Mutating a nanobody against a cellobiose-specific IIA protein

The target was PTS system cellobiose-specific IIA from an Erysipelotrichaceae bacterium.

Target sequence: MKNMELTCFNIISNAGAAKSAFLDALSAIKIKQFDSAKTKLKEGEHFLREAHKTHMGIISQEASGIKTEFSLLLMHAEDQINTAEIIKILVDELIQLYPKK

Starting nanobody, numbered sequentially along the chain: QVQLQESGGGLVQAGGSLRLSCAASGSGVSLSPMGWYRQAPGKEREFVATISPDGSASYADSVKGRFTISRDNAKNTVYLQMNSLKPEDTAVYYCAVSVPVLDPLGRSKRYWGQGTQVTVSS

This is the structural model for those sequences.
Amino acid sequence: MKNMELTCFNIISNAGAAKSAFLDALSAIKIKQFDSAKTKLKEGEHFLREAHKTHMGIISQEASGIKTEFSLLLMHAEDQINTAEIIKILVDELIQLYPKK
Amino acid sequence: QVQLQESGGGLVQAGGSLRLSCAASGSGVSLSPMGWYRQAPGKEREFVATISPDGSASYADSVKGRFTISRDNAKNTVYLQMNSLKPEDTAVYYCAVSVPVLDPLGRSKRYWGQGTQVTVSS
């Protein structure tokens, strides 16, 4: 099994976990479960940070002159980390639309 | 369906060691990050350590240098070696895995074990 394949699965899995946590946080806010939402936001940020750490490893390798082989799996990993960032941004904005009582 | 079973918890004196195990079964587990979390009474669940399928590990600052996470992909088992234990490490320890599912947004489903109690006495 290639090291790059596992690296991509690491990114994909962590990005997916981040998306789930952020959207679960929004769902919790909708029903006024604010402590649960806070915990889920923290979890999402942790998973996103893990995905970014792995992703930065690939970027550093390319910056040092080592070419990255293209693959559909790598392209998928790239789009999943990006969409996880977008979901975080939207959830942060949407949460502000709900009253904090 | 994913099933997780923790073992290895117990009572230990401060400065002692314990090794937790988490046996996992189910589709997609071998390609997914796995981790350990803990929850002390009256506190929120907190991150302890994670390990990716490629063996890359991350730790919470509070356990770095004392705890070591490892995995055996052939057995779908993750371990947490806990050394130099402190009373502050007392908690229920949970194993978790996040597995990608068929989802239009690319979300993952998170599975938790039942937890194993770790108690560190002074």
């Amino acid at each position: 099994m290639k090291n790059m394949e596992l690296t991509c699965f690491n990114i994909i899995s962590n990005a997916g976990a981040a998306k789930s946590a952020f959207l679960d946080a929004l769902s919790a806010i909708k029903i006024k479960q604010f402590d649960s939402a806070k915990t889920k936001l923290k979890e999402g940020e942790h998973f996103l940070r893990e995905a970014h750490k792995t992703h930065m490893g690939i970027i550093s390798q390319e910056a040092s002159g080592i070419k990255t082989e293209f693959s559909l799996l790598l392209m998928h990993a790239e789009d999943q980390i990006n969409t996880a960032e977008i979901i975080k941004i939207l959830v942060d904005e949407l949460i502000q639309l709900y009253p904090k009582k | 369906q994913v099933q997780l079973q923790e073992s290895g918890g117990g009572l230990v004196q401060a400065g002692g060691s314990l090794r937790l195990s988490c046996a996992a079964s189910g589709s997609g587990v071998s390609l997914s990050p796995m981790g350990w979390y803990r929850q002390a009474p009256g506190k929120e669940r907190e991150f302890v350590a994670t390990i990716s399928p490629d063996g890359s590990a991350s730790y919470a600052d509070s356990v770095k240098g004392r705890f070591t996470i490892s995995r055996d992909n052939a057995k779908n088992t993750v371990y947490l070696q806990m050394n130099s234990l402190k009373p502050e490490d007392t908690a229920v320890y949970y194993c978790a895995v996040s597995v990608p599912v068929l989802d239009p947004l690319g979300r993952s489903k998170r599975y938790w074990g039942q937890g194993t109690q770790v108690t560190v006495s002074s």

All structures and binding outcomes described here were predicted by computer, and none was measured.

The first variant carried Ser108Gln in the binder's CDR3 loop. The serine lay against target Gly16 and Ala17 and hydrogen-bonded to the backbone of Ser13, while its own backbone bonded to Gly16 and Ser20. Against the starting design, the variant ranked lower for predicted binding. It had no reliable bound structure. Glutamine's longer reach may have been a poor match for bonds made so close to the target helix. The starting sequence remained the working design.

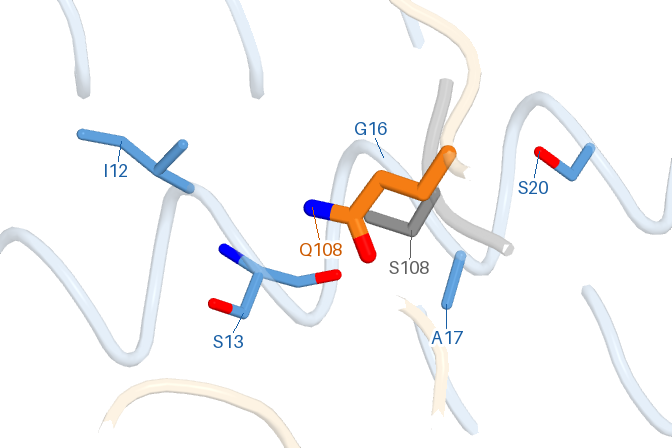
Ser108Gln near target Ser13, Gly16, Ala17 and Ser20, with the old side chain gray, the new one orange and target residues blue. Throughout, dashed lines are the polar contacts of just the one model drawn; the description keeps to bonds found in a majority of the models.

Gly106Leu added a side chain to CDR3 where glycine had only grazed target Gly16, Lys19 and Gln80. Predicted binding was impaired. The model could not place the binder with confidence, so it was uncertain whether the branched side chain disturbed the loop or the interface.

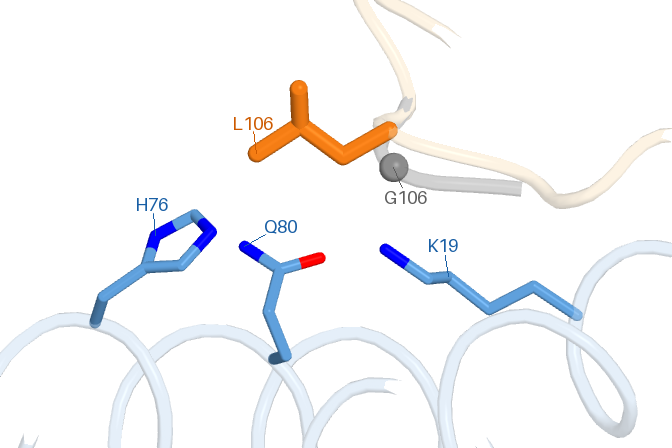
Gly106Leu with target Lys19, His76 and Gln80.

Arg107Tyr replaced a CDR3 arginine that rested on target Lys19, Ser20 and Leu23. With tyrosine in place, the binder was predicted to underperform the working design. No trustworthy pose emerged. Arginine's long, flexible chain can follow a helix surface in a way that a rigid ring perhaps could not.

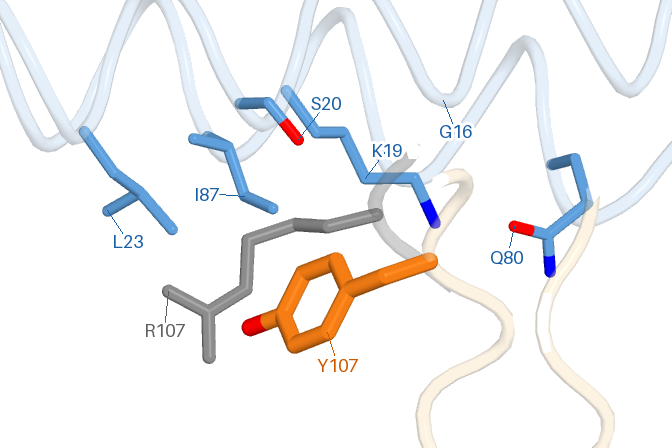
Arg107Tyr with target residues including Lys19, Ser20 and Leu23.

Pro53Arg changed a CDR2 proline at the edge of contact with target Leu6. By the prediction, it probably made no difference to binding. The arginine leaned on Leu6, and elsewhere binder Pro33 met target Phe47, binder Ser56 hydrogen-bonded to target Glu50, and binder Arg110 formed a salt bridge with target Glu43. These extra contacts brought no clear gain, and proline was kept.

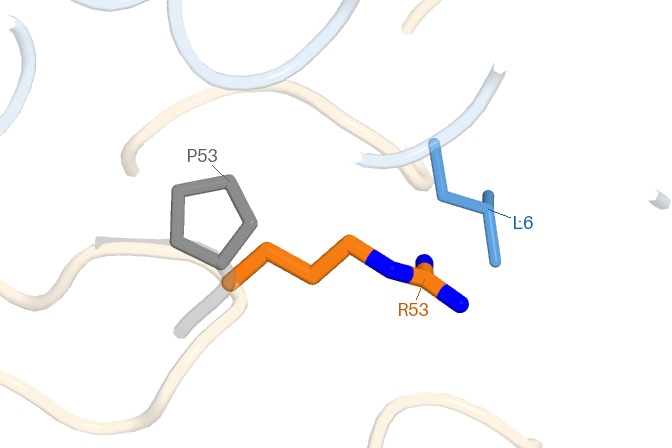
Pro53Arg beside target Leu6, with the old binder laid onto the new pose.

Pro33Arg altered a CDR1 proline that sat against target Ser13. Compared with the working design, the variant ranked far lower for predicted binding. Its position on the target was unresolved. Proline is compact and stiffens the backbone, and a long, charged replacement may have sacrificed both fit and loop shape.

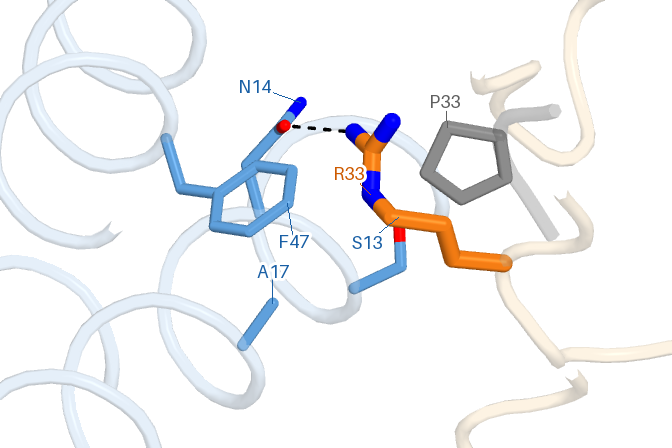
Pro33Arg with target Ser13, Asn14, Ala17 and Phe47.

Arg107Asn put a short polar residue in place of the arginine spanning target Lys19, Ser20 and Leu23. Predicted binding was severely impaired, and there was no dependable model of the complex. Together with the tyrosine result, this suggested that the position needed arginine's reach, flexibility or charge.

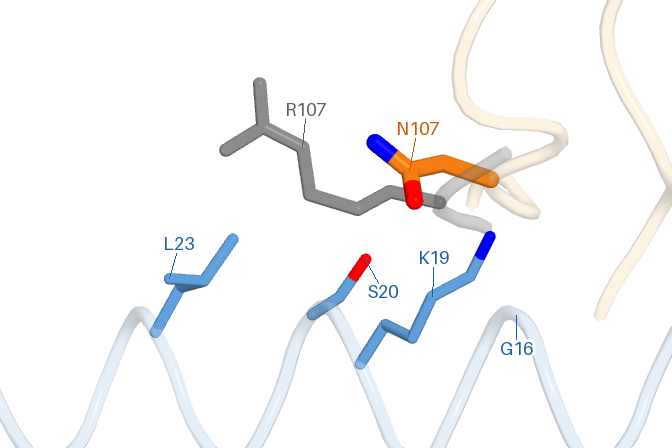
Arg107Asn with target Gly16, Lys19, Ser20 and Leu23.

Gly106Tyr returned to the binder glycine that skimmed target Gly16, Lys19 and Gln80. With this mutation, the binder roughly matched the working design in the prediction. The ring settled against target His76 and Gln80, and binder Tyr37 and Arg110 both engaged target Glu43. However, binder Arg107 lost its hold on target Lys19 and Leu23. Gains and losses may have cancelled, and glycine stayed.

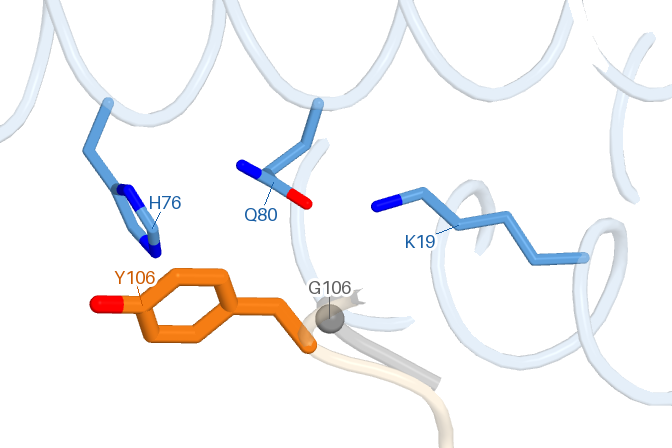
Gly106Tyr with target Lys19, His76 and Gln80.

Ser32Val changed a CDR1 serine that had only faint contact with target Ser13. The modelled effect on binding was probably negligible. Valine pressed more fully against Ser13, but binder Asp54 let go of target Leu6. This looked like one contact traded for another, and the mutation was not kept.

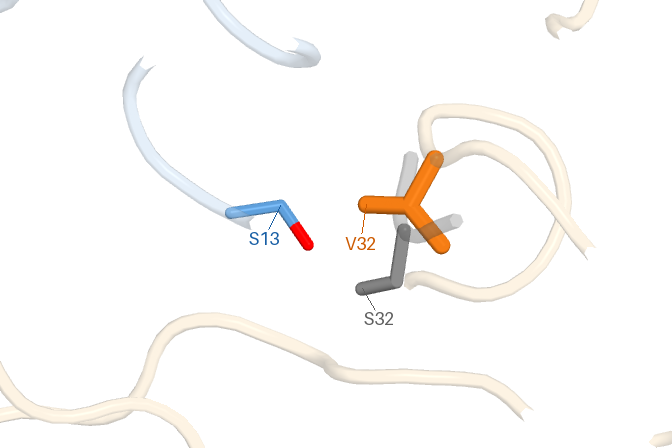
Ser32Val beside target Ser13.

Gly106Ile again replaced the binder glycine loosely adjoining target Gly16, Lys19 and Gln80. Set against the working design, it ranked lower for predicted binding and yielded no credible pose. Size alone could not explain this, since tyrosine had been tolerated. The site may have accepted a flat ring more readily than the branched shapes of leucine and isoleucine.

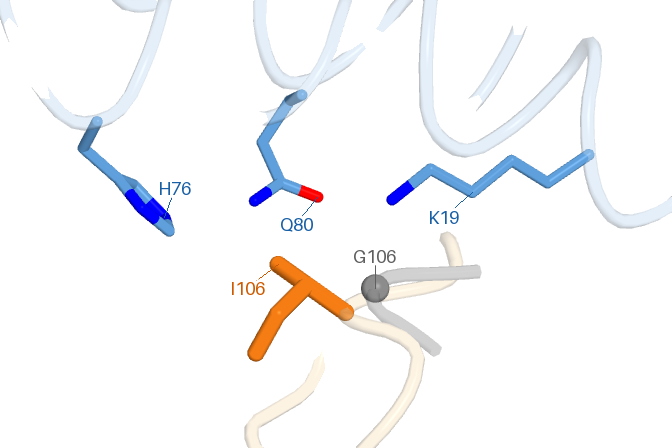
Gly106Ile with target Lys19, His76 and Gln80.

Ser108Tyr placed a ring where the binder serine touched target Gly16 and Ala17 and bonded with Ser13, Gly16 and Ser20. Predicted binding was essentially unchanged. Tyrosine lay over Ser13 and Gly16 and kept the backbone bonds to Gly16 and Ser20, though the bond to Ser13 disappeared. Binder Thr50 gained a hydrogen bond to target His46 and binder Arg110 paired with target Glu43, while binder Pro100 and Arg107 lost target Ser13 and Lys19, respectively. The ring's broad contact may have offset the missing bond. Serine was retained.

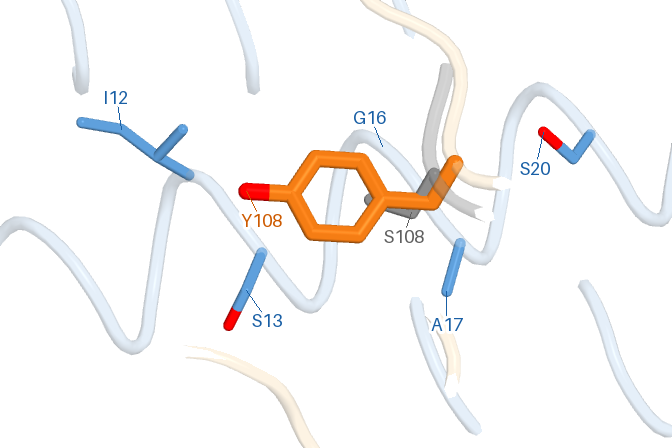
Ser108Tyr with target Ile12, Ser13, Gly16, Ala17 and Ser20.

Ser98Val changed a CDR3 serine that just brushed target Ser13, Ala17 and Phe47. With valine in place, the binder was predicted to outperform the working design. Valine fitted against Ser13 and Phe47, plausibly filling a gap beside the aromatic ring with nonpolar surface. Binder Pro53 also reached target Leu6, and binder Pro100 reached target Ile12. The salt bridge from binder Arg110 to target Glu43 appeared too, but it had accompanied neutral variants and was unlikely to explain the gain alone. This variant became the working design.

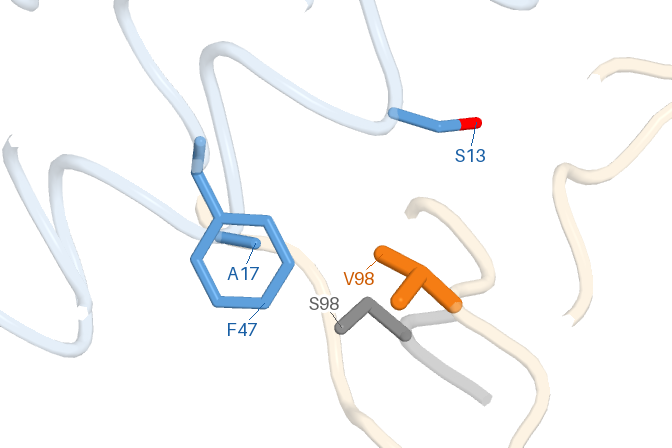
Ser98Val with target Ser13, Ala17 and Phe47.

Pro100Val replaced the CDR3 proline now resting on target Ile12 and Ser13. According to the model, it probably improved binding. Valine kept both partners, and binder Ser108 gained close contact with target Ser13. Removing proline's backbone constraint may have let the loop sit more snugly while preserving a small hydrophobic side chain. The mutation joined Ser98Val in the working design.

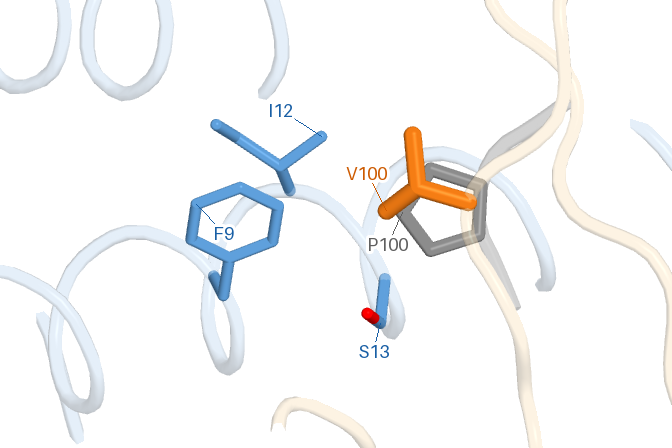
Pro100Val with target Phe9, Ile12 and Ser13.

Leu105Phe changed a CDR3 residue whose backbone hydrogen-bonded to target Lys19. Relative to the working design, the variant ranked lower for predicted binding. The bond survived and the ring added contact with target Leu23, so the contacts did not explain the decline. Leucine stayed.

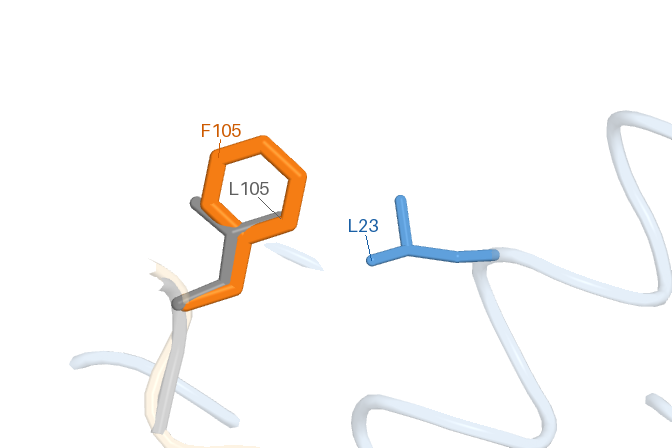
Leu105Phe beside target Leu23.

Leu31Arg replaced a CDR1 leucine that, in the working design, lay against target Phe9. Predicted binding was improved. Arginine touched the same residue, leaving no new partner to account for the gain. Its positive charge might have interacted favorably with the aromatic ring, although that was only a chemical possibility. The mutation was carried forward with the two valines.

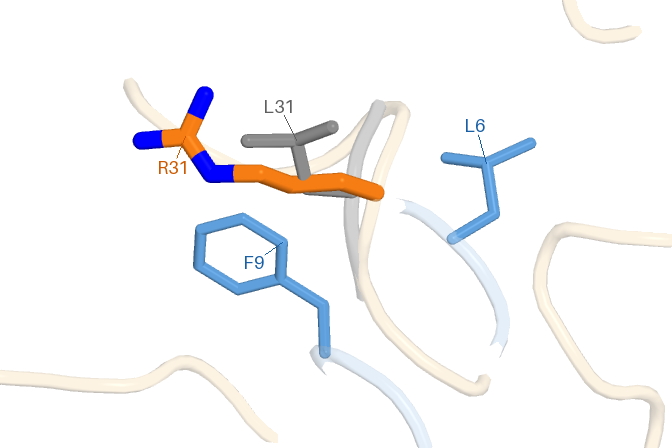
Leu31Arg with target Leu6 and Phe9.

Arg107Ala cut back to a methyl group the binder side chain that now covered target Lys19 and Ser20. With alanine there, the binder was predicted to fall far short of the working design, and no convincing bound arrangement was found. As with tyrosine and asparagine, the loss of a long, flexible, charged side chain was the likely cause.

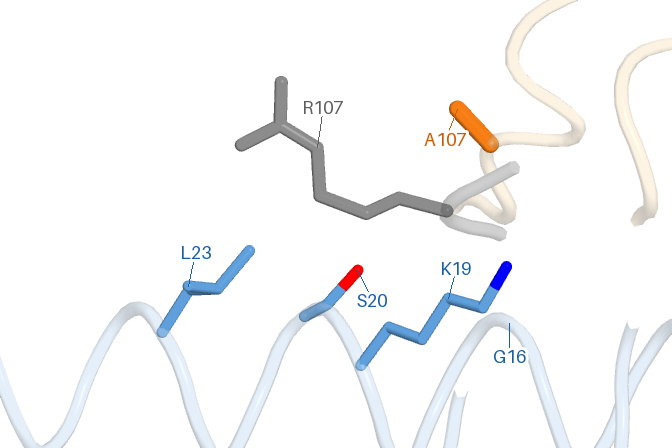
Arg107Ala near target Gly16, Lys19, Ser20 and Leu23, with the variant laid onto the earlier design's pose.

Lys109Arg exchanged one positive residue for another at a CDR3 position with no lasting target contact. It probably left binding as it was, judging by the prediction. Arginine found no steady partner either, consistent with a conservative change outside the contact surface. Lysine was kept.

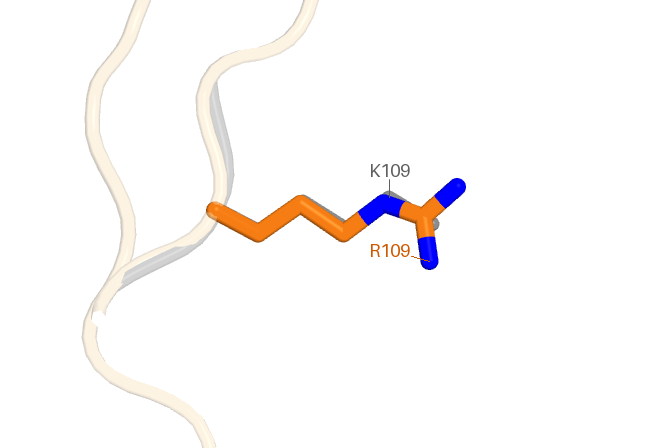
Lys109Arg, with no target residue close enough to be drawn.

Ser108Met replaced the binder serine nestled against target Ser13 and Gly16, with hydrogen bonds to both and to Ser20. Next to the working design, the variant ranked far lower for predicted binding, and its pose could not be established. Tyrosine had been tolerated in an earlier background, so bulk alone was an inadequate explanation. Flexible chains such as methionine and glutamine may have supplied neither serine's short hydrogen bond nor a ring's flat surface. Serine remained.

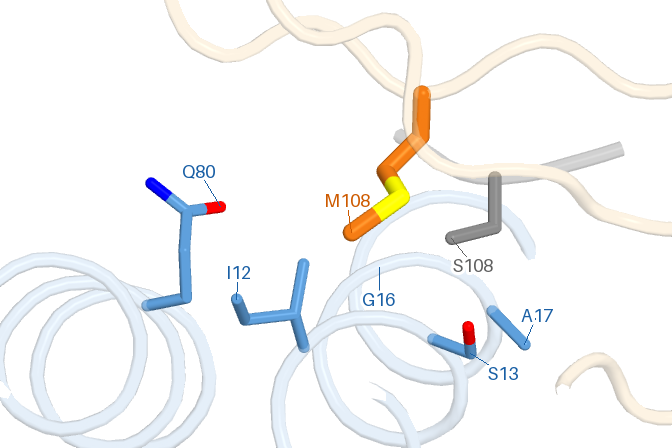
Ser108Met with target Ile12, Ser13, Gly16, Ala17 and Gln80.

The best design overall was Leu31Arg + Ser98Val + Pro100Val. Its predicted binding was far better than that of the starting nanobody, with moderate confidence in the modelled interface.

Final sequence: QVQLQESGGGLVQAGGSLRLSCAASGSGVSRSPMGWYRQAPGKEREFVATISPDGSASYADSVKGRFTISRDNAKNTVYLQMNSLKPEDTAVYYCAVVVVVLDPLGRSKRYWGQGTQVTVSS

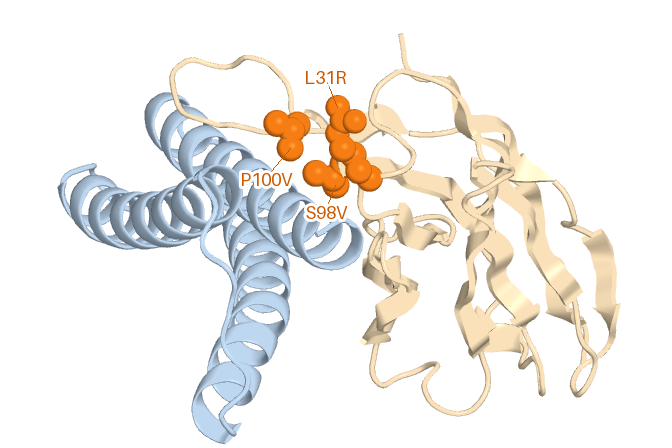
The final complex, with the target pale blue, the binder pale orange and side chains that differ from the start shown as orange spheres.

The predictions favored a binder that fitted closely along the target's helical surface from Phe9 to Ser20 and also covered Phe47. Small, branched hydrophobic residues suited the area around target Ser13, with binder Val98 extending to target Phe47 and binder Val100 to target Ile12. Binder Pro33 was best left against Ser13, and arginine was preferred to leucine at binder position 31, beside target Phe9. Further along, the predictions favored keeping binder Arg107 across target Lys19 and Ser20, along with the hydrogen bonds from binder Ser108 to target Ser13, Gly16 and Ser20 and from binder Leu105 to target Lys19.

Other contacts completed the modelled interface. Binder Pro53 lay against target Leu6 and Asn10, where arginine had offered no advantage. Binder Ser58 bonded to target Glu50 and Lys53, binder Arg110 engaged target Glu43 and Phe47, and the framework residues Glu44 and Phe47 met target Thr39 and His46, respectively. Those four binder positions were never varied, so their preferences remained untested.

The predictions disfavored every replacement tried for binder Arg107, as well as arginine at 33, phenylalanine at 105, leucine or isoleucine at 106, and glutamine or methionine at 108. Tyrosine at 106 or 108 was tolerated without benefit. Added contacts alone were a poor guide, and the favored mutations all preserved the existing CDR3 contacts with target Gly16, Lys19 and Ser20.